Interviewer: The starting design is a 68-residue minibinder against the anaerobic benzoate catabolism transcriptional regulator from Hyphomicrobiales.

Target: MTPLGAKIRELRAKRDVSLKEMAAALSVSSAYLSALEHGKRGKPTWFLVQRIITYFNVIWDEAEEIQRLAELSDPRITIDTAGMHPKATELANQLSIKISVLSEDSLAALLHQLRVSAAKDDV

Starting binder: SLSPEAQEFLEELRRLIEEHKGEIKSKDDLEILFGAAYRWYMKKYGKKPSEEAKKAAREIAREELAKQ

Structure prediction before any mutation:
């Protein structure tokens, strides 16, 4: 399940919309939409994301959230740290080794710390 | 003419049309781009574009569709 996939399921449940109904409205196959939700497809195109926002008729912060989650929903990523600080290389490798055994609470704490650290250093 | 805010709305729509030019196949695709520019504007200014700005933006979309 990707961040976007979880959000789509939430929105479908709130609106009592089946996967099949949504796929038909978006002019994609049910198989494609299911694979997208479960992280078996890559990140959706920008255009598809806009269609999803329009389909659910969301605005303001919820529309922005969907766009942000879509950017964070590539289930297969490569982190190339060549030429970066040694701590960047160590961090990427430790994450690769340990991510599958971290609890949900530990993952949330790391995401929070990353967000705080990136905001502080972003000038 | 149009206010600076309205001009930014139109510029955003034109930017999206150009960036996604090869993907525009129909009026529906242009409506998606209009929606994206509209959401961008509302995020930036906390209000809807004026009716005049919306009319101008729809004319831009119509002109682009005619170029198909």
């Amino acid at each position: 399940m990707t961040p976007l996939g979880a959000k789509i399921r939430e929105l479908r449940a709130k609106r009592d919309v089946s996967l099949k109904e949504m796929a038909a409205a978006l002019s994609v196959s049910s198989a494609y939409l299911s694979a997208l939700e479960h992280g078996k497809r890559g990140k959706p195109t920008w255009f598809l994301v806009q269609r999803i926002i329009t389909y659910f008729n969301v605005i303001w912060d919820e529309a922005e959230e969907i766009q942000r989650l879509a950017e964070l929903s590539d289930p297969r990523i490569t982190i190339d740290t060549a030429g970066m600080h040694p701590k960047a290389t160590e961090l990427a490798n430790q994450l690769s080794i340990k991510i599958s055994v971290l609890s949900e609470d530990s993952l949330a704490a790391l995401l929070h710390q990353l967000r705080v650290s990136a905001a502080k250093d972003d000038v | 003419s149009l206010s600076p805010e309205a001009q930014e709305f139109l510029e955003e729509l034109r930017r999206l049309i150009e960036e996604h030019k090869g993907e525009i196949k129909s009026k529906d695709d242009l409506e998606i781009l209009f929606g994206a520019a509209y959401r961008w504007y509302m995020k930036k200014y906390g209000k809807k574009p004026s009716e005049e700005a919306k009319k101008a933006a729809r004319e831009i979309a119509r002109e682009e569709l005619a170029k198909q």

How does it sit?

Designer: Every structure and binding effect here is a computed prediction, not a measurement. Binder helices 1 and 2 gather around the target's aromatic Trp46 and Phe47. Helix 2 also reaches target Trp60, hydrogen-bonds to target Gln50, and forms salt bridges with target Arg51 and Glu64.

Interviewer: Binder Glu23 and Asp29 both touch target Phe47, and Asp29 pairs with target Arg51. Can I order E23V/D29E without worrying about losing binding?

Designer: No, predicted binding drops, so the starting design remains the current lead. No reliable pose emerges. The longer glutamate might misplace the salt bridge, but either substitution could be responsible.

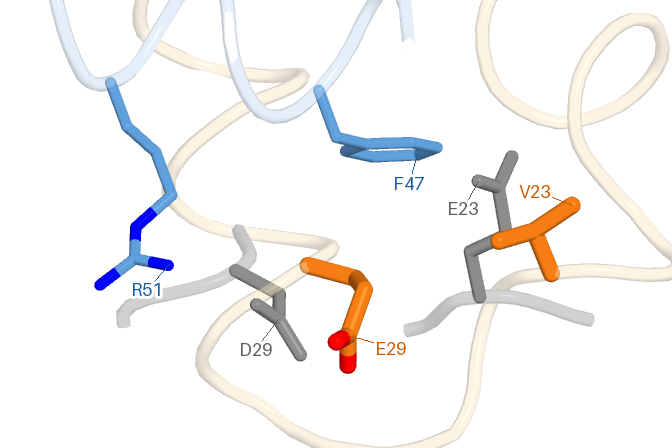
E23V/D29E beside target Phe47 and Arg51, with old side chains gray, new ones orange and target residues blue. Throughout, dashed lines are the polar contacts of just the one model drawn; the description keeps to bonds found in a majority of the models.

Interviewer: Leu16, on binder helix 1, rests against target Trp46. Is L16Y an upgrade?

Designer: Yes, a predicted upgrade, and it becomes the current lead. Tyrosine keeps that contact, although binder His20 loses touch with target Phe47. An aromatic ring may suit the flat tryptophan better.

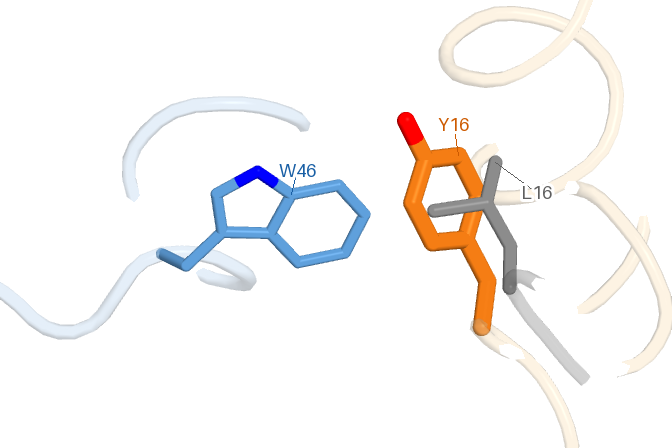
L16Y beside target Trp46.

Interviewer: On binder helix 2, Leu33 meets target Trp46 and Phe47, while Met42 grazes target Trp60. Does L33T/M42L bind more tightly than the current lead?

Designer: No, it is predicted to bind far less tightly. Its placement is uncertain. Small, polar threonine may cover the aromatics poorly, though its effect isn't isolated.

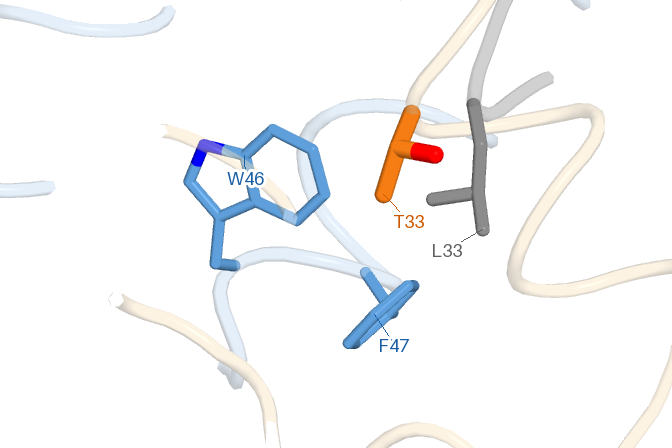
L33T beside target Trp46 and Phe47.

Interviewer: Ile32, on binder helix 2, sits among target Phe47, Gln50, Arg51 and Thr54. Can I order I32V without losing binding?

Designer: Yes, predicted binding improves, so Val32 carries forward. It touches the same residues, perhaps fitting more easily with one carbon fewer. Elsewhere, binder Lys43 stops packing against target Glu64 but keeps their salt bridge.

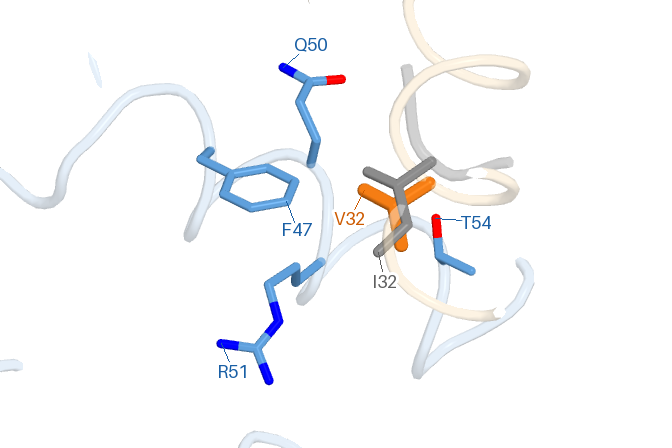
I32V among target Phe47, Gln50, Arg51 and Thr54.

Interviewer: Is V32A, trimming that valine among the same neighbors, an upgrade?

Designer: No, a large predicted downgrade, without a dependable pose. Alanine is probably too small to fill the space.

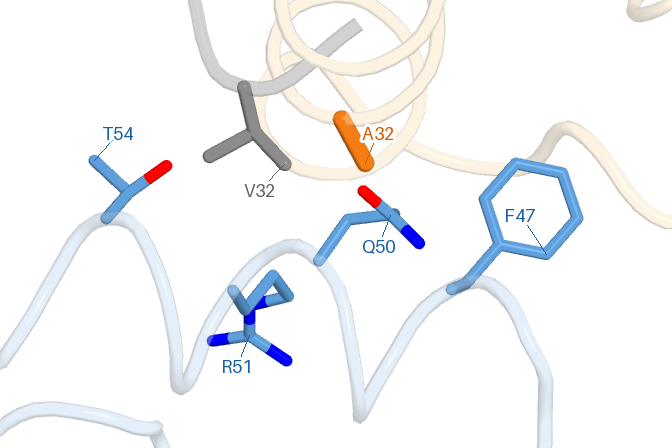
V32A among target Phe47, Gln50, Arg51 and Thr54.

Interviewer: Arg39, on binder helix 2, hydrogen-bonds to target Gln50 and lies against target Ile53 and Trp60. Does R39K bind more tightly?

Designer: No, far less tightly in the prediction, with no clear placement. Lysine keeps the charge, so arginine's reach and flat, hydrogen-bonding tip probably matter.

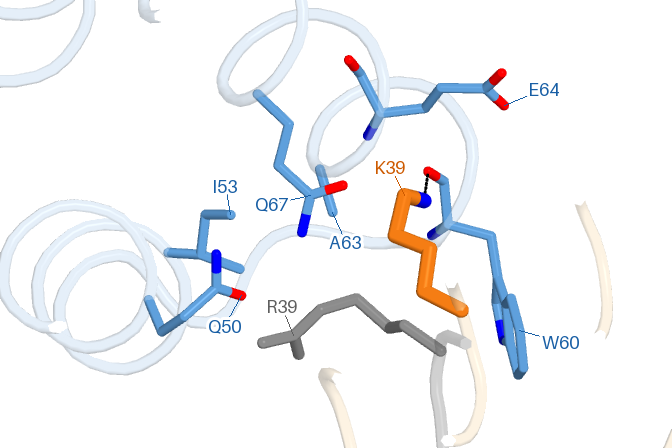
R39K near target Gln50, Ile53 and Trp60.

Interviewer: Can I safely order D29W, replacing the binder aspartate that meets target Phe47 and Arg51?

Designer: No, binding is expected to drop. Tryptophan still touches target Phe47, and binder His20 regains its contact there, but the salt bridge disappears. The ring apparently cannot compensate for that charge pair.

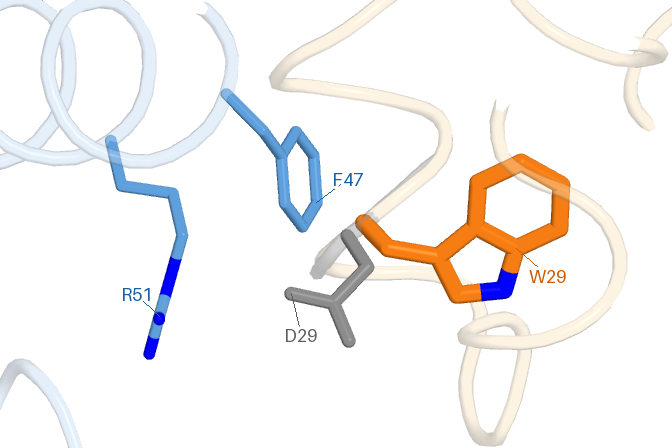
D29W beside target Phe47 and Arg51.

Interviewer: Glu23, on binder helix 1, leans on target Phe47. Is E23D an upgrade?

Designer: No, more of a predicted sidegrade, so Glu23 stays. Aspartate keeps the contact and the charge, suggesting that the extra length matters little.

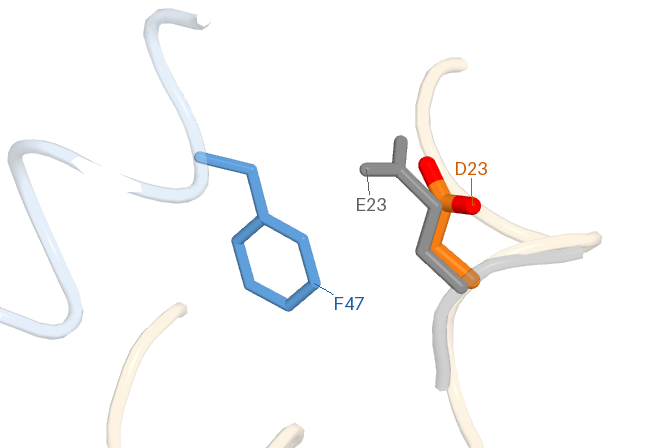
E23D beside target Phe47.

Interviewer: Lys43, on binder helix 2, touches target Trp60 and pairs with target Glu64. Does K43E bind more tightly than the current lead?

Designer: No, less tightly as modelled. The new glutamate sits close to target Glu64, likely turning attraction into repulsion.

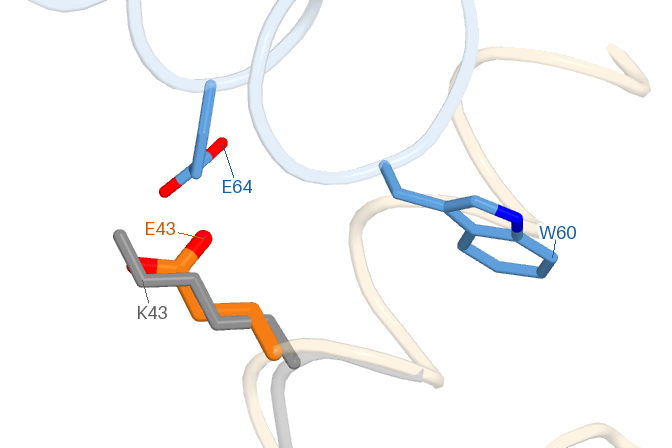
K43E beside target Trp60 and Glu64.

Interviewer: R39E/K43G changes the binder's partners for target Gln50 and Glu64, both also touching target Trp60. Can I order it without losing binding?

Designer: No, predicted binding falls sharply, and the pose is unresolved. Removing two positive charges and adding a negative one near target Glu64 may hurt, and glycine may loosen the helix.

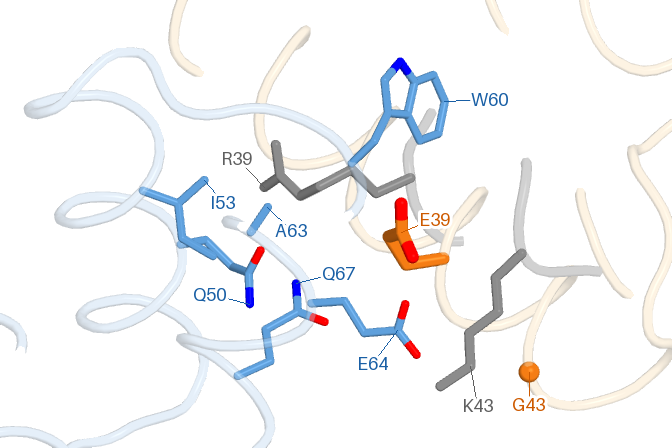
R39E/K43G near target Gln50, Trp60 and Glu64.

Interviewer: Binder His20, on helix 1, touches target Trp46, and binder Val32 nestles among target Phe47, Gln50, Arg51 and Thr54. Is H20I/V32Q an upgrade?

Designer: No, a large computed downgrade, with no trustworthy pose. Glutamine may be too long and polar for valine's niche, although losing the histidine could also contribute.

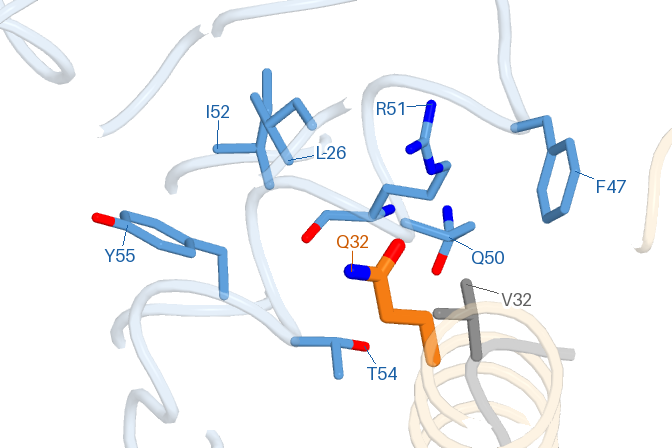
V32Q laid onto the earlier design's pose, near target Phe47, Gln50, Arg51 and Thr54.

Interviewer: E23K/R39K puts lysines at the binder positions meeting target Phe47 and Gln50, respectively. Does it bind more tightly?

Designer: No, predicted binding is far weaker, and no convincing arrangement appears. R39K alone already does comparable damage, so this says little about E23K.

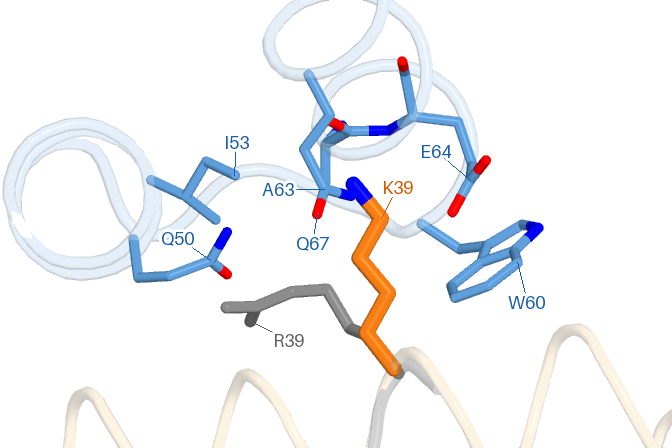
R39K laid onto the earlier design's pose, near target Gln50, Ile53 and Trp60.

Interviewer: On binder helix 2, Ala36 lies against target Trp46 and Gln50, while Asp29 pairs with target Arg51. Can I order D29E/A36M without worry?

Designer: No, expected binding drops steeply, leaving the contacts uncertain. Methionine may crowd a spot sized for alanine. However, D29E also appears in an earlier unfavorable pair, so the blame may be shared.

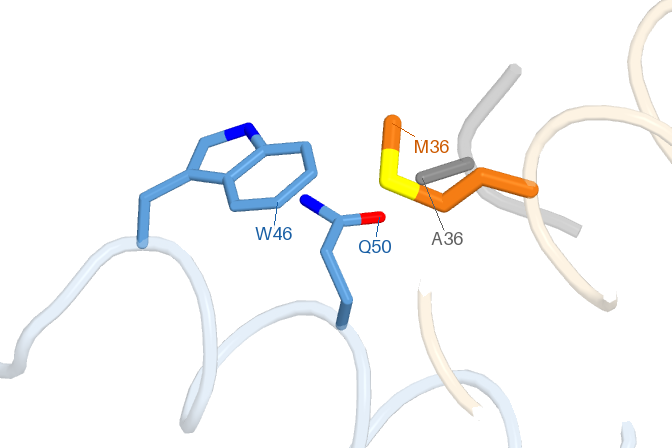
A36M beside target Trp46 and Gln50.

Interviewer: Binder Glu23 touches target Phe47, and binder Leu33 spans target Trp46 and Phe47. Is E23S/L33P an upgrade?

Designer: No, a major predicted downgrade, lacking a settled pose. Proline cannot donate a backbone hydrogen bond and probably distorts helix 2, though serine's share is unknown.

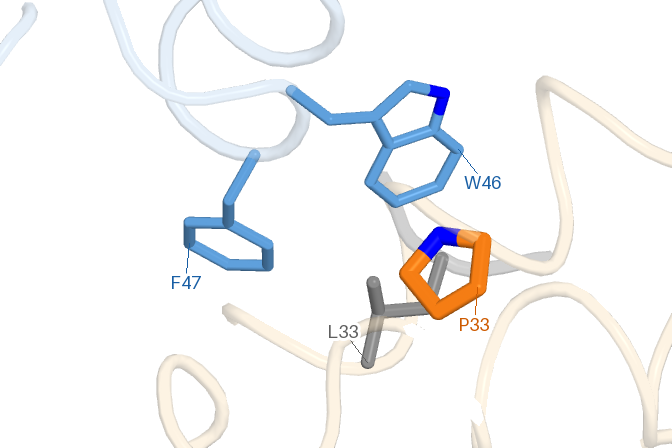
L33P beside target Trp46 and Phe47.

Interviewer: On binder helix 2, Tyr38 has no consistent target contact, and Met42 rests on target Trp60. Does Y38R/M42R bind more tightly than the current lead?

Designer: Yes, more tightly in the prediction, and both carry forward. Arg42 keeps the contact, while Arg38 gains no lasting one. Arginine may stack on the tryptophan ring, or added positive charge may suit the nearby target Glu64. Neither substitution can take sole credit.

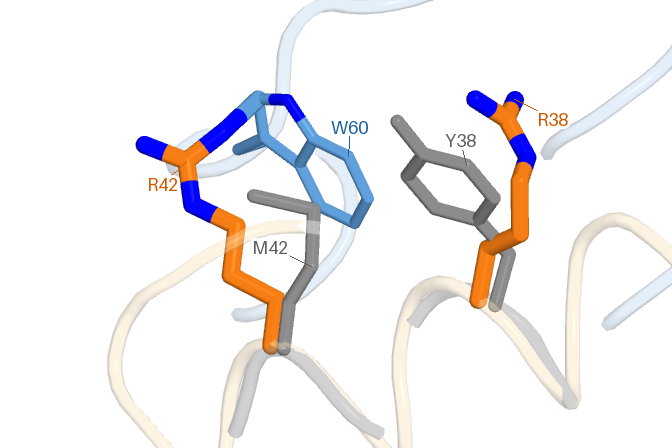
Y38R/M42R with target Trp60.

Interviewer: Neither Asp28, on binder helix 2, nor Lys55, on binder helix 3, regularly touches the target. Can I order D28F/K55R without losing binding?

Designer: Yes, binding is expected to improve, and both are kept. Phe28 reaches target Leu26, Arg51, Thr54 and Tyr55, and binder His20 again meets target Phe47. Arg55 stays off the interface. The ring's added packing is the likelier explanation, although the substitutions aren't separated.

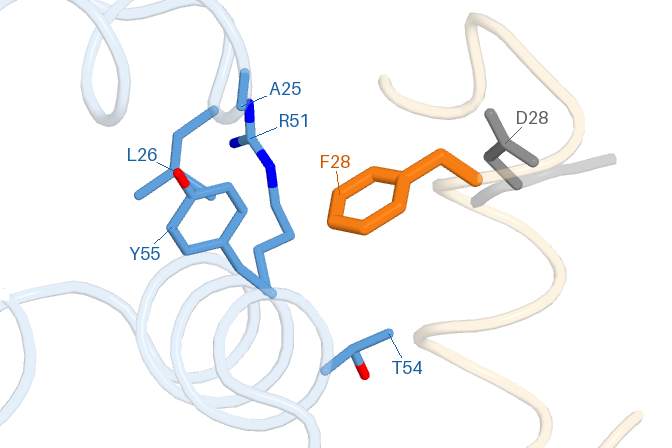
D28F near target Ala25, Leu26, Arg51, Thr54 and Tyr55.

Interviewer: Which design is best overall?

Designer: The one carrying L16Y/D28F/I32V/Y38R/M42R/K55R. Its predicted binding is far better than the starting design's, and its interface is modelled with confidence.

Final binder: SLSPEAQEFLEELRRYIEEHKGEIKSKFDLEVLFGAARRWYRKKYGKKPSEEAKRAAREIAREELAKQ

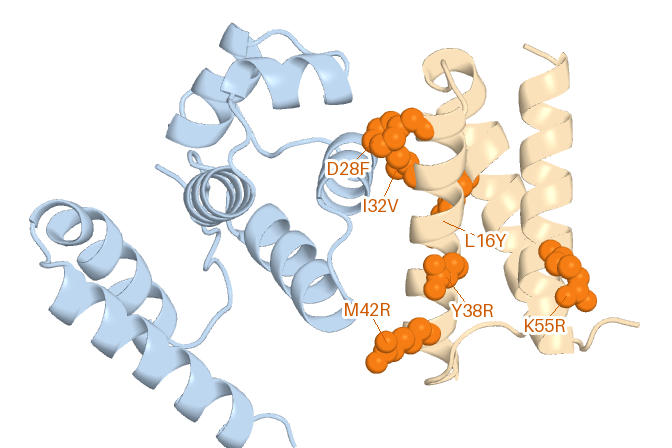
The final complex, with the target pale blue, the binder pale orange and side chains that differ from the start as orange spheres.

Interviewer: What does this target want from a binder?

Designer: The predictions favor covering target Trp46 and Phe47 with binder Tyr16 and a compact Val32, which beats both isoleucine and alanine. Ring-bearing His20, hydrophobic Leu33 and small Ala36 complete that binder surface, and aromatic Phe28 extends it toward target Leu26 and Tyr55, though the evidence for these comes from paired substitutions.

Around that core, they favor matched polar partners: binder Asp29 for target Arg51, binder Arg39 for target Gln50, and binder Lys43 for target Glu64, with binder Arg42 against target Trp60. Binder position 23 accepts either acidic residue.

They disfavor tryptophan at binder position 29, lysine at 39 and negative charge at 43. Less certainly, they also argue against glutamine at 32, threonine or proline at 33, and bulk at 36.